Biochemist: The target is a putative gamma-glutamylcyclotransferase from Pseudomonadota.

Target sequence: MKIFVYGTLADKDAFGRCAGRPLRHEPVPARLHGFARVKLRGARYPTLRRAPGAQVPGMVMRINADMLVRLQAYESVRYRLMRVRLAAADGAHRALVFMGDAPTRILWAPDLRLMTLRSRSF

Starting minibinder: NKEDEKESEKYTVKYFKKIIDYLEKNGGDKKLLKIFKKAEKLFSKLDKKSLKEVSKLLEEARKKIKDKNAKKLSLLLSLLYTAFFFFIEENQ

Backbone model:
Amino acid sequence: MKIFVYGTLADKDAFGRCAGRPLRHEPVPARLHGFARVKLRGARYPTLRRAPGAQVPGMVMRINADMLVRLQAYESVRYRLMRVRLAAADGAHRALVFMGDAPTRILWAPDLRLMTLRSRSF
Amino acid sequence: NKEDEKESEKYTVKYFKKIIDYLEKNGGDKKLLKIFKKAEKLFSKLDKKSLKEVSKLLEEARKKIKDKNAKKLSLLLSLLYTAFFFFIEENQ
């Protein structure tokens, strides 16, 4: 199974720690077209909003069911799985992505303080 | 792959049992309990028609729970839905 991560979990080691085991495959850089990476309302974490002409950089991770369940339990109930199609150097990828329930219109950018915090998000 | 499908099936069964047990022990909404019991039974059949109906039932349950302030129930449903969604993707 493939999952697209676009926030602070877009790092192999950080992802493995939150998902409860090391990744077996290298993450693949990818872009999600037609969306913008925005702040989730009332949180420091990102989500996605439909935005024609925009795109979101991120990483494709190969995961199993145990890792996915642990990631869902680690994150809030505010995120749900959606199907997406991604562009990468080796072609198109089909993947799942966690999308939050209350996207804002405020672009989200990584903050170095968030990258060092215990709390990480998709 | 078959290993990922079996694992996600196992988690889906586990969370069906947990959410039904939670509702029975905590005097949960009778309509919600009927939805989850029906979805569990249909899931066990594993045919495409039954699995499509499970998807509809879980989305219906999500709407009903979102209208109620039930943090534990919301968490259990999110875990169930995520396990089921993974299973559907591997079962293709």

All structures and effects on binding discussed here are computed, not measured.

What does Tyr11→Val do in the binder's first helix?

Structural biologist: It is predicted to boost binding, making this mutant the current lead. Valine still meets target Ala65 and Asp66, but gives up tyrosine's Val69 contact and hydrogen bond to Asp66. The smaller side chain may let the helix settle closer, since binder Glu7 gains a hydrogen bond to the Asp66 backbone.

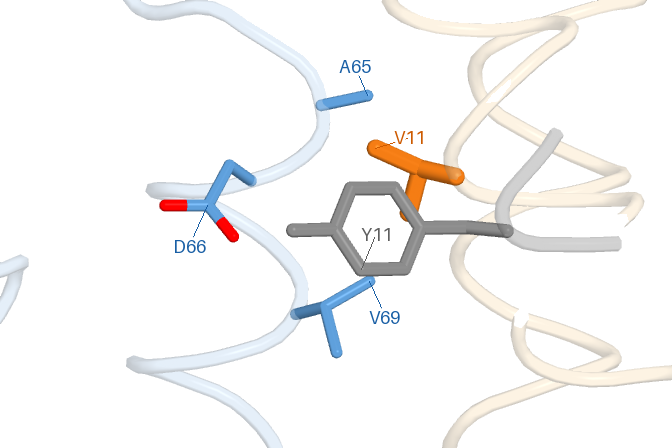
Tyr11→Val, with the old side chain gray, the new one orange, and target Ala65, Asp66 and Val69 blue. The close-ups each come from a single predicted structure, whose polar contacts are dashed; only those that persist from model to model count as bonds in the text.

Biochemist: What about Leu79→Tyr in the fourth helix?

Structural biologist: That is a large predicted loss. Leucine lies against target Val69, Gln72 and Ala73, whereas the mutant cannot be placed reliably on the target. The ring may be too bulky.

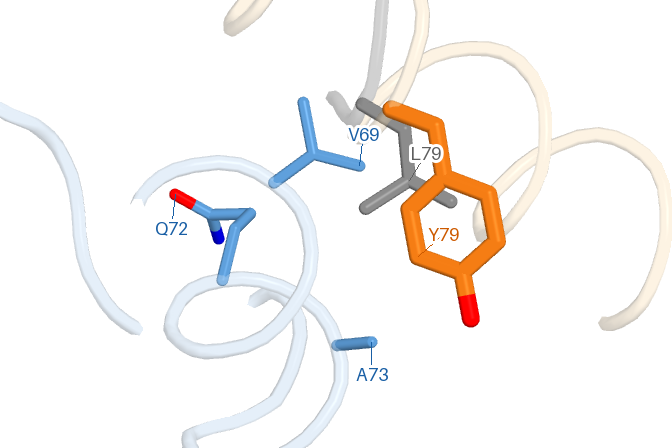
Leu79→Tyr with target Val69, Gln72 and Ala73.

Biochemist: And Phe86→Leu, further along that helix?

Structural biologist: Predicted affinity is lower. Leucine keeps target Met1, Ala65 and Leu68 but no longer reaches Ile63 or Asn64, suggesting that the broad ring fills this site better.

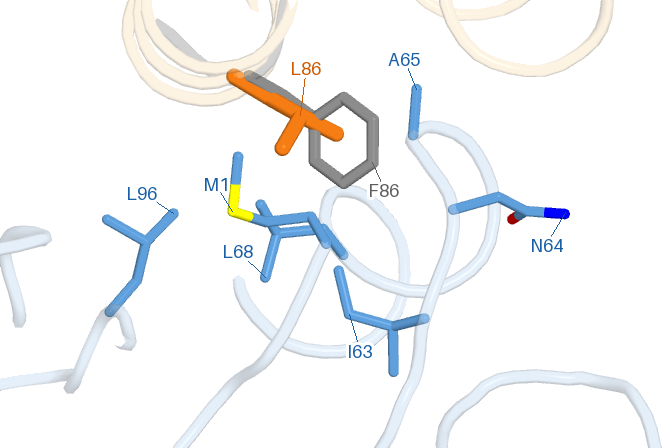
Phe86→Leu with target Met1, Ile63, Asn64, Ala65 and Leu68.

Biochemist: How does Arg62→Leu fare in the third helix?

Structural biologist: Predicted binding is essentially unchanged, so arginine stays. Leucine removes a positive charge beside target Arg80 but also most of the contact with it, and those effects may cancel.

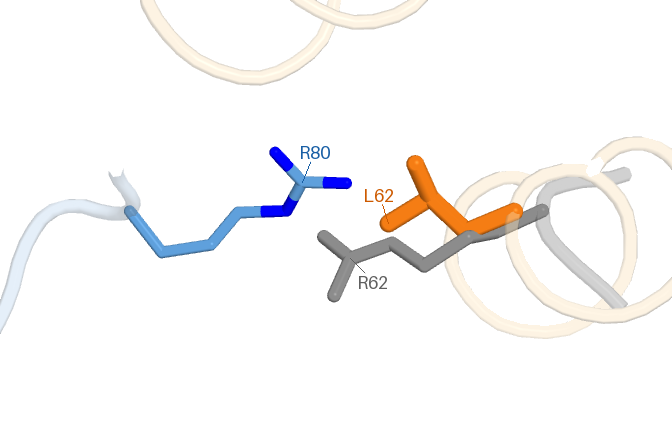
Arg62→Leu beside target Arg80.

Biochemist: What happens with Leu79→Ala?

Structural biologist: The mutant ranks lower. Alanine only grazes target Val69 and Gln72 and loses Ala73. Taken with the tyrosine result, this suggests a site suited to a medium-sized hydrophobic side chain.

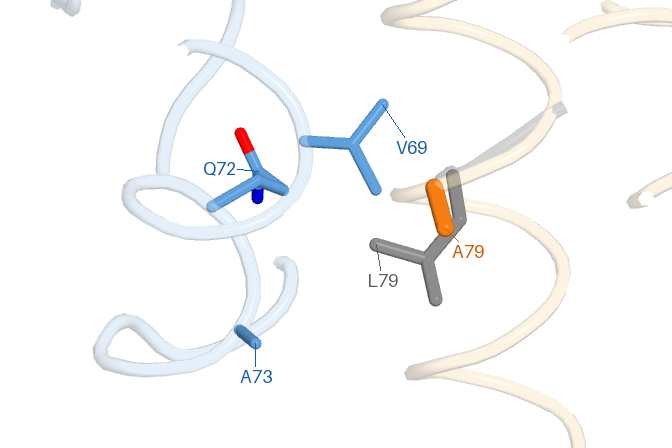
Leu79→Ala with target Val69, Gln72 and Ala73.

Biochemist: And Ser74→Trp in the fourth helix?

Structural biologist: It is predicted to diminish binding. Tryptophan rests against target Val77, which serine hardly reaches, but binder Glu7 loses its hydrogen bonds to the target backbone at Ala65 and Asp66. The added bulk may shift the whole binder.

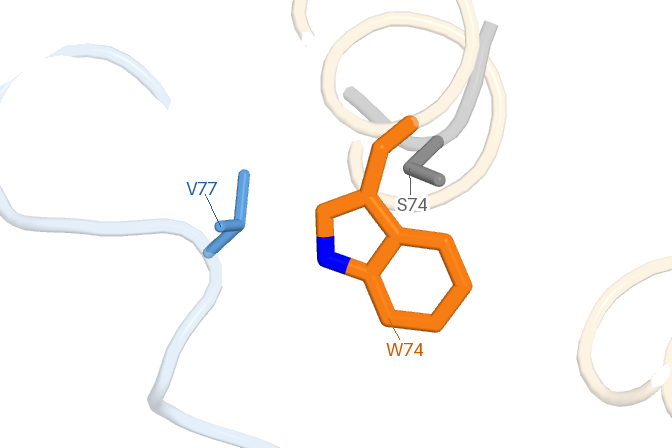
Ser74→Trp beside target Val77.

Biochemist: What does Phe85→Trp do?

Structural biologist: Predicted affinity is much lower. Phenylalanine sits against Leu81, Arg83 and Leu96 on the target's strands. Tryptophan loses Leu81, and binder Glu7 again loses its backbone hydrogen bonds, so the larger ring probably fits poorly.

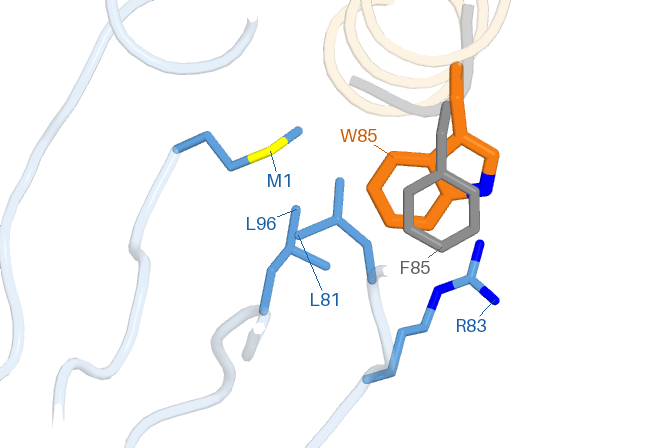
Phe85→Trp with target Met1, Leu81, Arg83 and Leu96.

Biochemist: How about Val11→Leu together with Thr82→Ser?

Structural biologist: The pair ranks about level with the current lead and is not kept. Leucine touches target Ala65 and Asp66 as valine does. Serine preserves threonine's hydrogen bond to target Gln72 but, lacking its methyl group, loses Leu68, Val69 and Leu81. A salt bridge gained between binder Glu59 and target Arg80 may compensate.

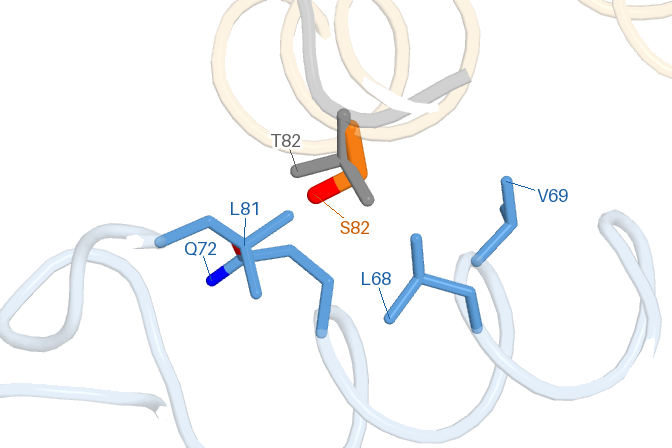
Thr82→Ser with target Leu68, Val69, Gln72 and Leu81.

Biochemist: And Glu89→Asp, near the binder's C-terminus?

Structural biologist: Predicted binding is sharply reduced. Aspartate keeps the salt bridge to target Arg83 and the Met1 contact, but no longer lies against Arg83. Binder Glu7 also loses its backbone hydrogen bonds, so the shorter side chain may pull the binder out of position.

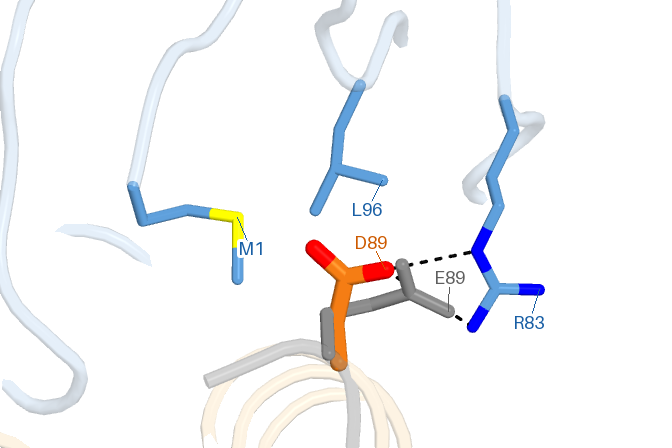
Glu89→Asp with target Met1, Arg83 and Leu96.

Biochemist: What comes of Ser74→Ala?

Structural biologist: A predicted gain, and this mutant becomes the current lead. Both residues only brush target Val77, so the contacts do not explain it. Alanine's greater preference for helices may contribute.

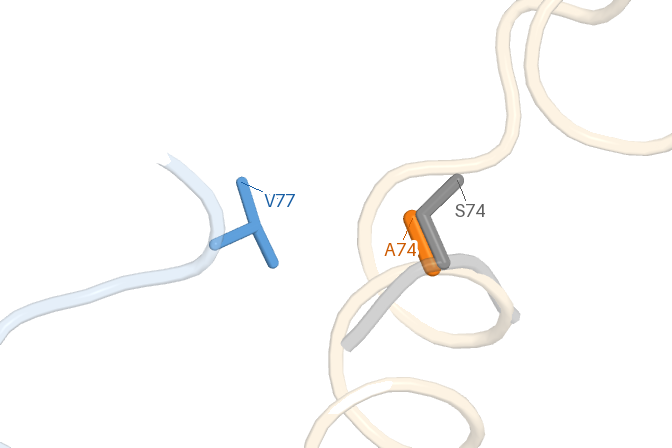
Ser74→Ala beside target Val77.

Biochemist: How does Glu89→Val compare?

Structural biologist: Predicted affinity is about the same, and glutamate stays. Valine forfeits the salt bridge but still nestles against target Met1, Arg83 and Leu96. Given the aspartate result, packing may matter more than charge here, though a salt bridge gained between binder Glu59 and target Arg80 could mask a cost.

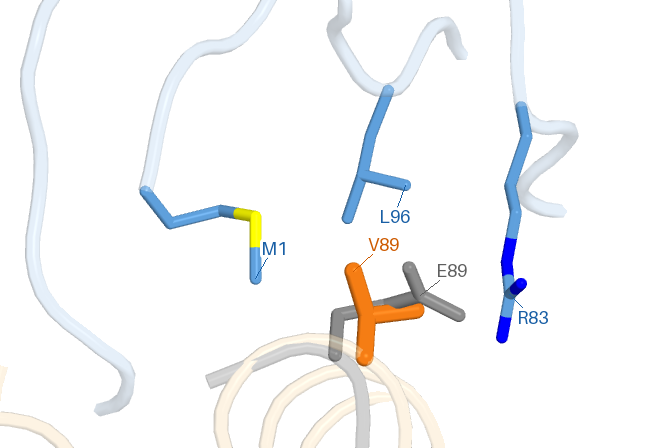
Glu89→Val with target Met1, Arg83 and Leu96.

Biochemist: What about Leu79→Val with Phe86→Tyr?

Structural biologist: Together they give a predicted loss. Valine retains target Val69, Gln72 and Ala73, while tyrosine trades packing against target Ile63 for a hydrogen bond to its backbone. Binder Glu7 loses its backbone hydrogen bonds. Neither substitution can be blamed alone.

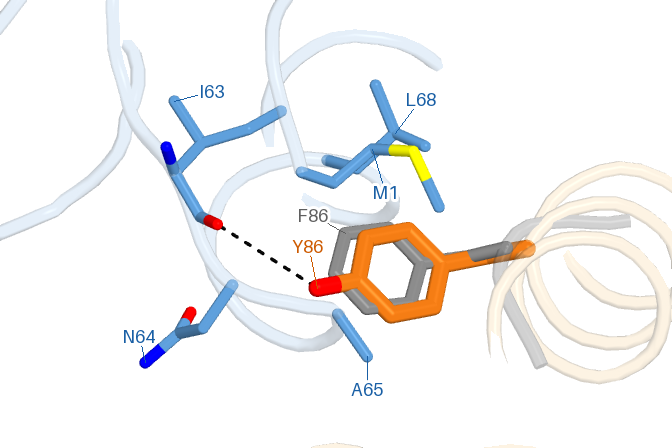
Phe86→Tyr with target Met1, Ile63, Asn64, Ala65 and Leu68.

Biochemist: And Leu75→Phe with Thr82→Ala?

Structural biologist: Predicted binding is improved, so both join the current lead. Phenylalanine meets target Ala73, where leucine meets Val77. Alanine keeps target Val69 and Gln72 but sheds Leu68, Leu81 and the hydrogen bond to Gln72. Enlarging one side chain while trimming another may seat the helix better, although their contributions cannot be separated.

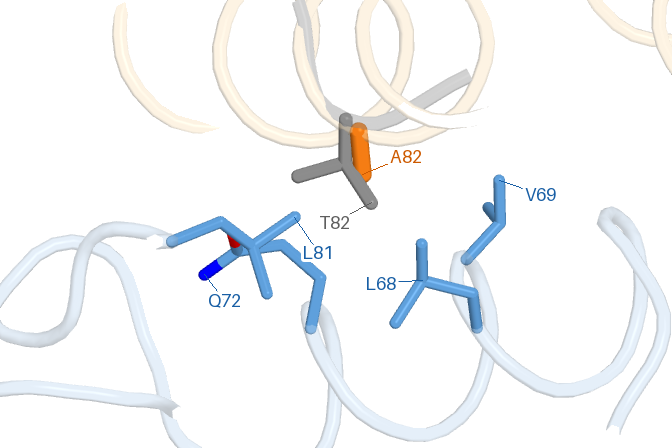
Thr82→Ala with target Leu68, Val69, Gln72 and Leu81.

Biochemist: What does Ile88→Leu do?

Structural biologist: It ranks lower. Neither residue makes lasting contact with the target, so the interface offers no explanation.

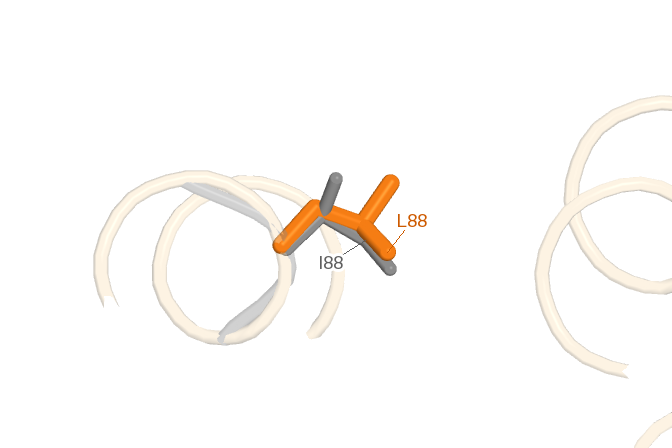
Ile88→Leu, with no target residue near enough to be drawn.

Biochemist: How do Tyr81→Glu and Phe85→Ile fare together?

Structural biologist: There is no appreciable predicted change, and neither is kept. Glutamate forms a salt bridge with target Arg80, where tyrosine has no stable partner. Isoleucine holds target Leu81 and Leu96 but loses Arg83, so one substitution may offset the other.

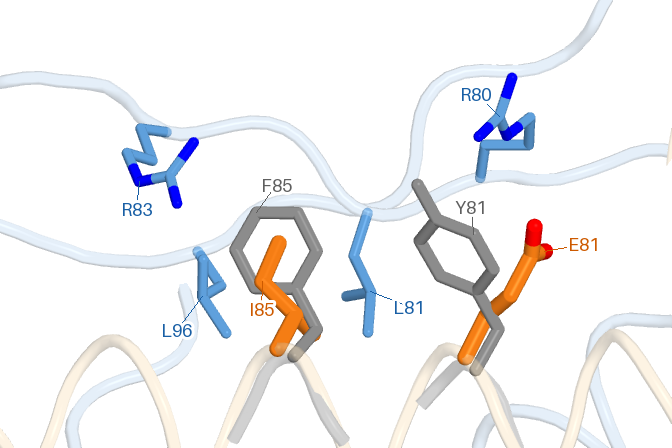
Tyr81→Glu and Phe85→Ile with target Arg80, Leu81, Arg83 and Leu96.

Biochemist: What about Val11→Leu by itself?

Structural biologist: Predicted affinity is lower. Either residue touches target Ala65, but with leucine, binder Glu7 loses its backbone hydrogen bonds and sits near the like charge of target Asp66. Those bonds also vanish in the earlier pairing with Thr82→Ser, where other changes may hide the cost.

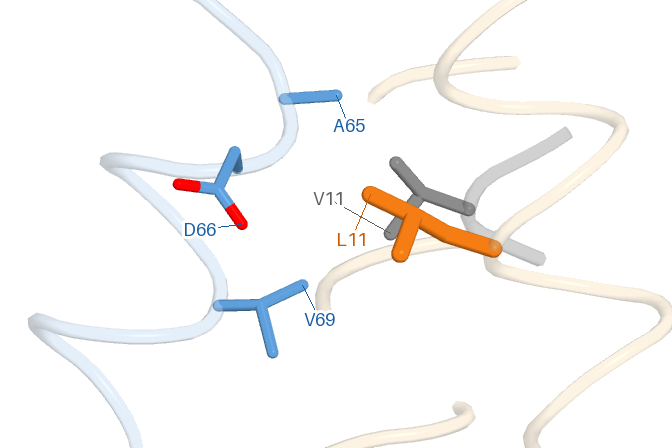
Val11→Leu with target Ala65, Asp66 and Val69.

Biochemist: And Tyr15→Phe with Phe85→Leu?

Structural biologist: The pair is predicted to diminish binding. In the first helix, residue 15 still touches target Val69 without its hydroxyl. Leucine at 85 keeps target Leu81 but loses Arg83 and Leu96, which makes it the likelier cause, though it is not tested alone.

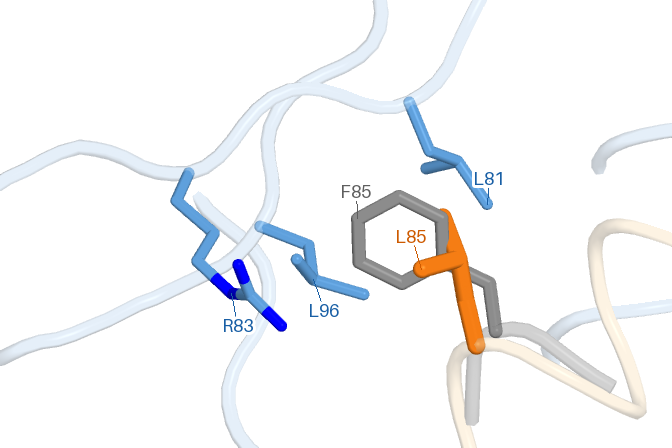
Phe85→Leu with target Leu81, Arg83 and Leu96.

Biochemist: Which design ranks highest overall?

Structural biologist: The one carrying Tyr11→Val, Ser74→Ala, Leu75→Phe and Thr82→Ala. It ranks far above the start, and its interface is predicted with confidence.

Its sequence is: NKEDEKESEKVTVKYFKKIIDYLEKNGGDKKLLKIFKKAEKLFSKLDKKSLKEVSKLLEEARKKIKDKNAKKLAFLLSLLYAAFFFFIEENQ

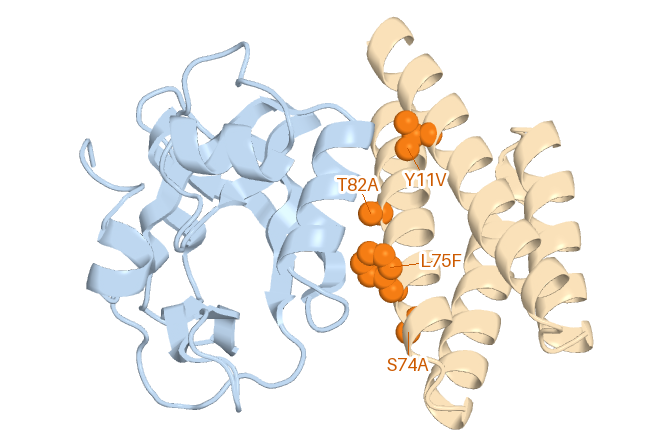
The final complex, with the target pale blue, the binder pale orange, and side chains that differ from the start as orange spheres.

Biochemist: So what does this target want from a binder?

Structural biologist: The predictions favor a largely hydrophobic, closely fitted face on the binder's fourth helix. Leu79 covers target Val69, Gln72 and Ala73. Phe85 lies against target Leu81, Arg83 and Leu96, and Phe86 spans target Met1, Ile63, Asn64, Ala65 and Leu68. Binder position 89 accepts glutamate or valine, both of which lie against target Arg83. Alanine is favored at binder position 74, as is the combination of Phe75 and Ala82. On the first helix, the preference is for a compact Val11, with Glu7 hydrogen-bonded to the target backbone at Ala65 and Asp66.

The binder substitutions most strongly disfavored are tyrosine at 79, tryptophan at 85 and aspartate at 89. Alanine at 79, tryptophan at 74 and leucine at 11, 86 or 88 also bring predicted losses on their own. Overall, the predictions seem to reward side chains that let both helices sit well more than those that simply add a contact.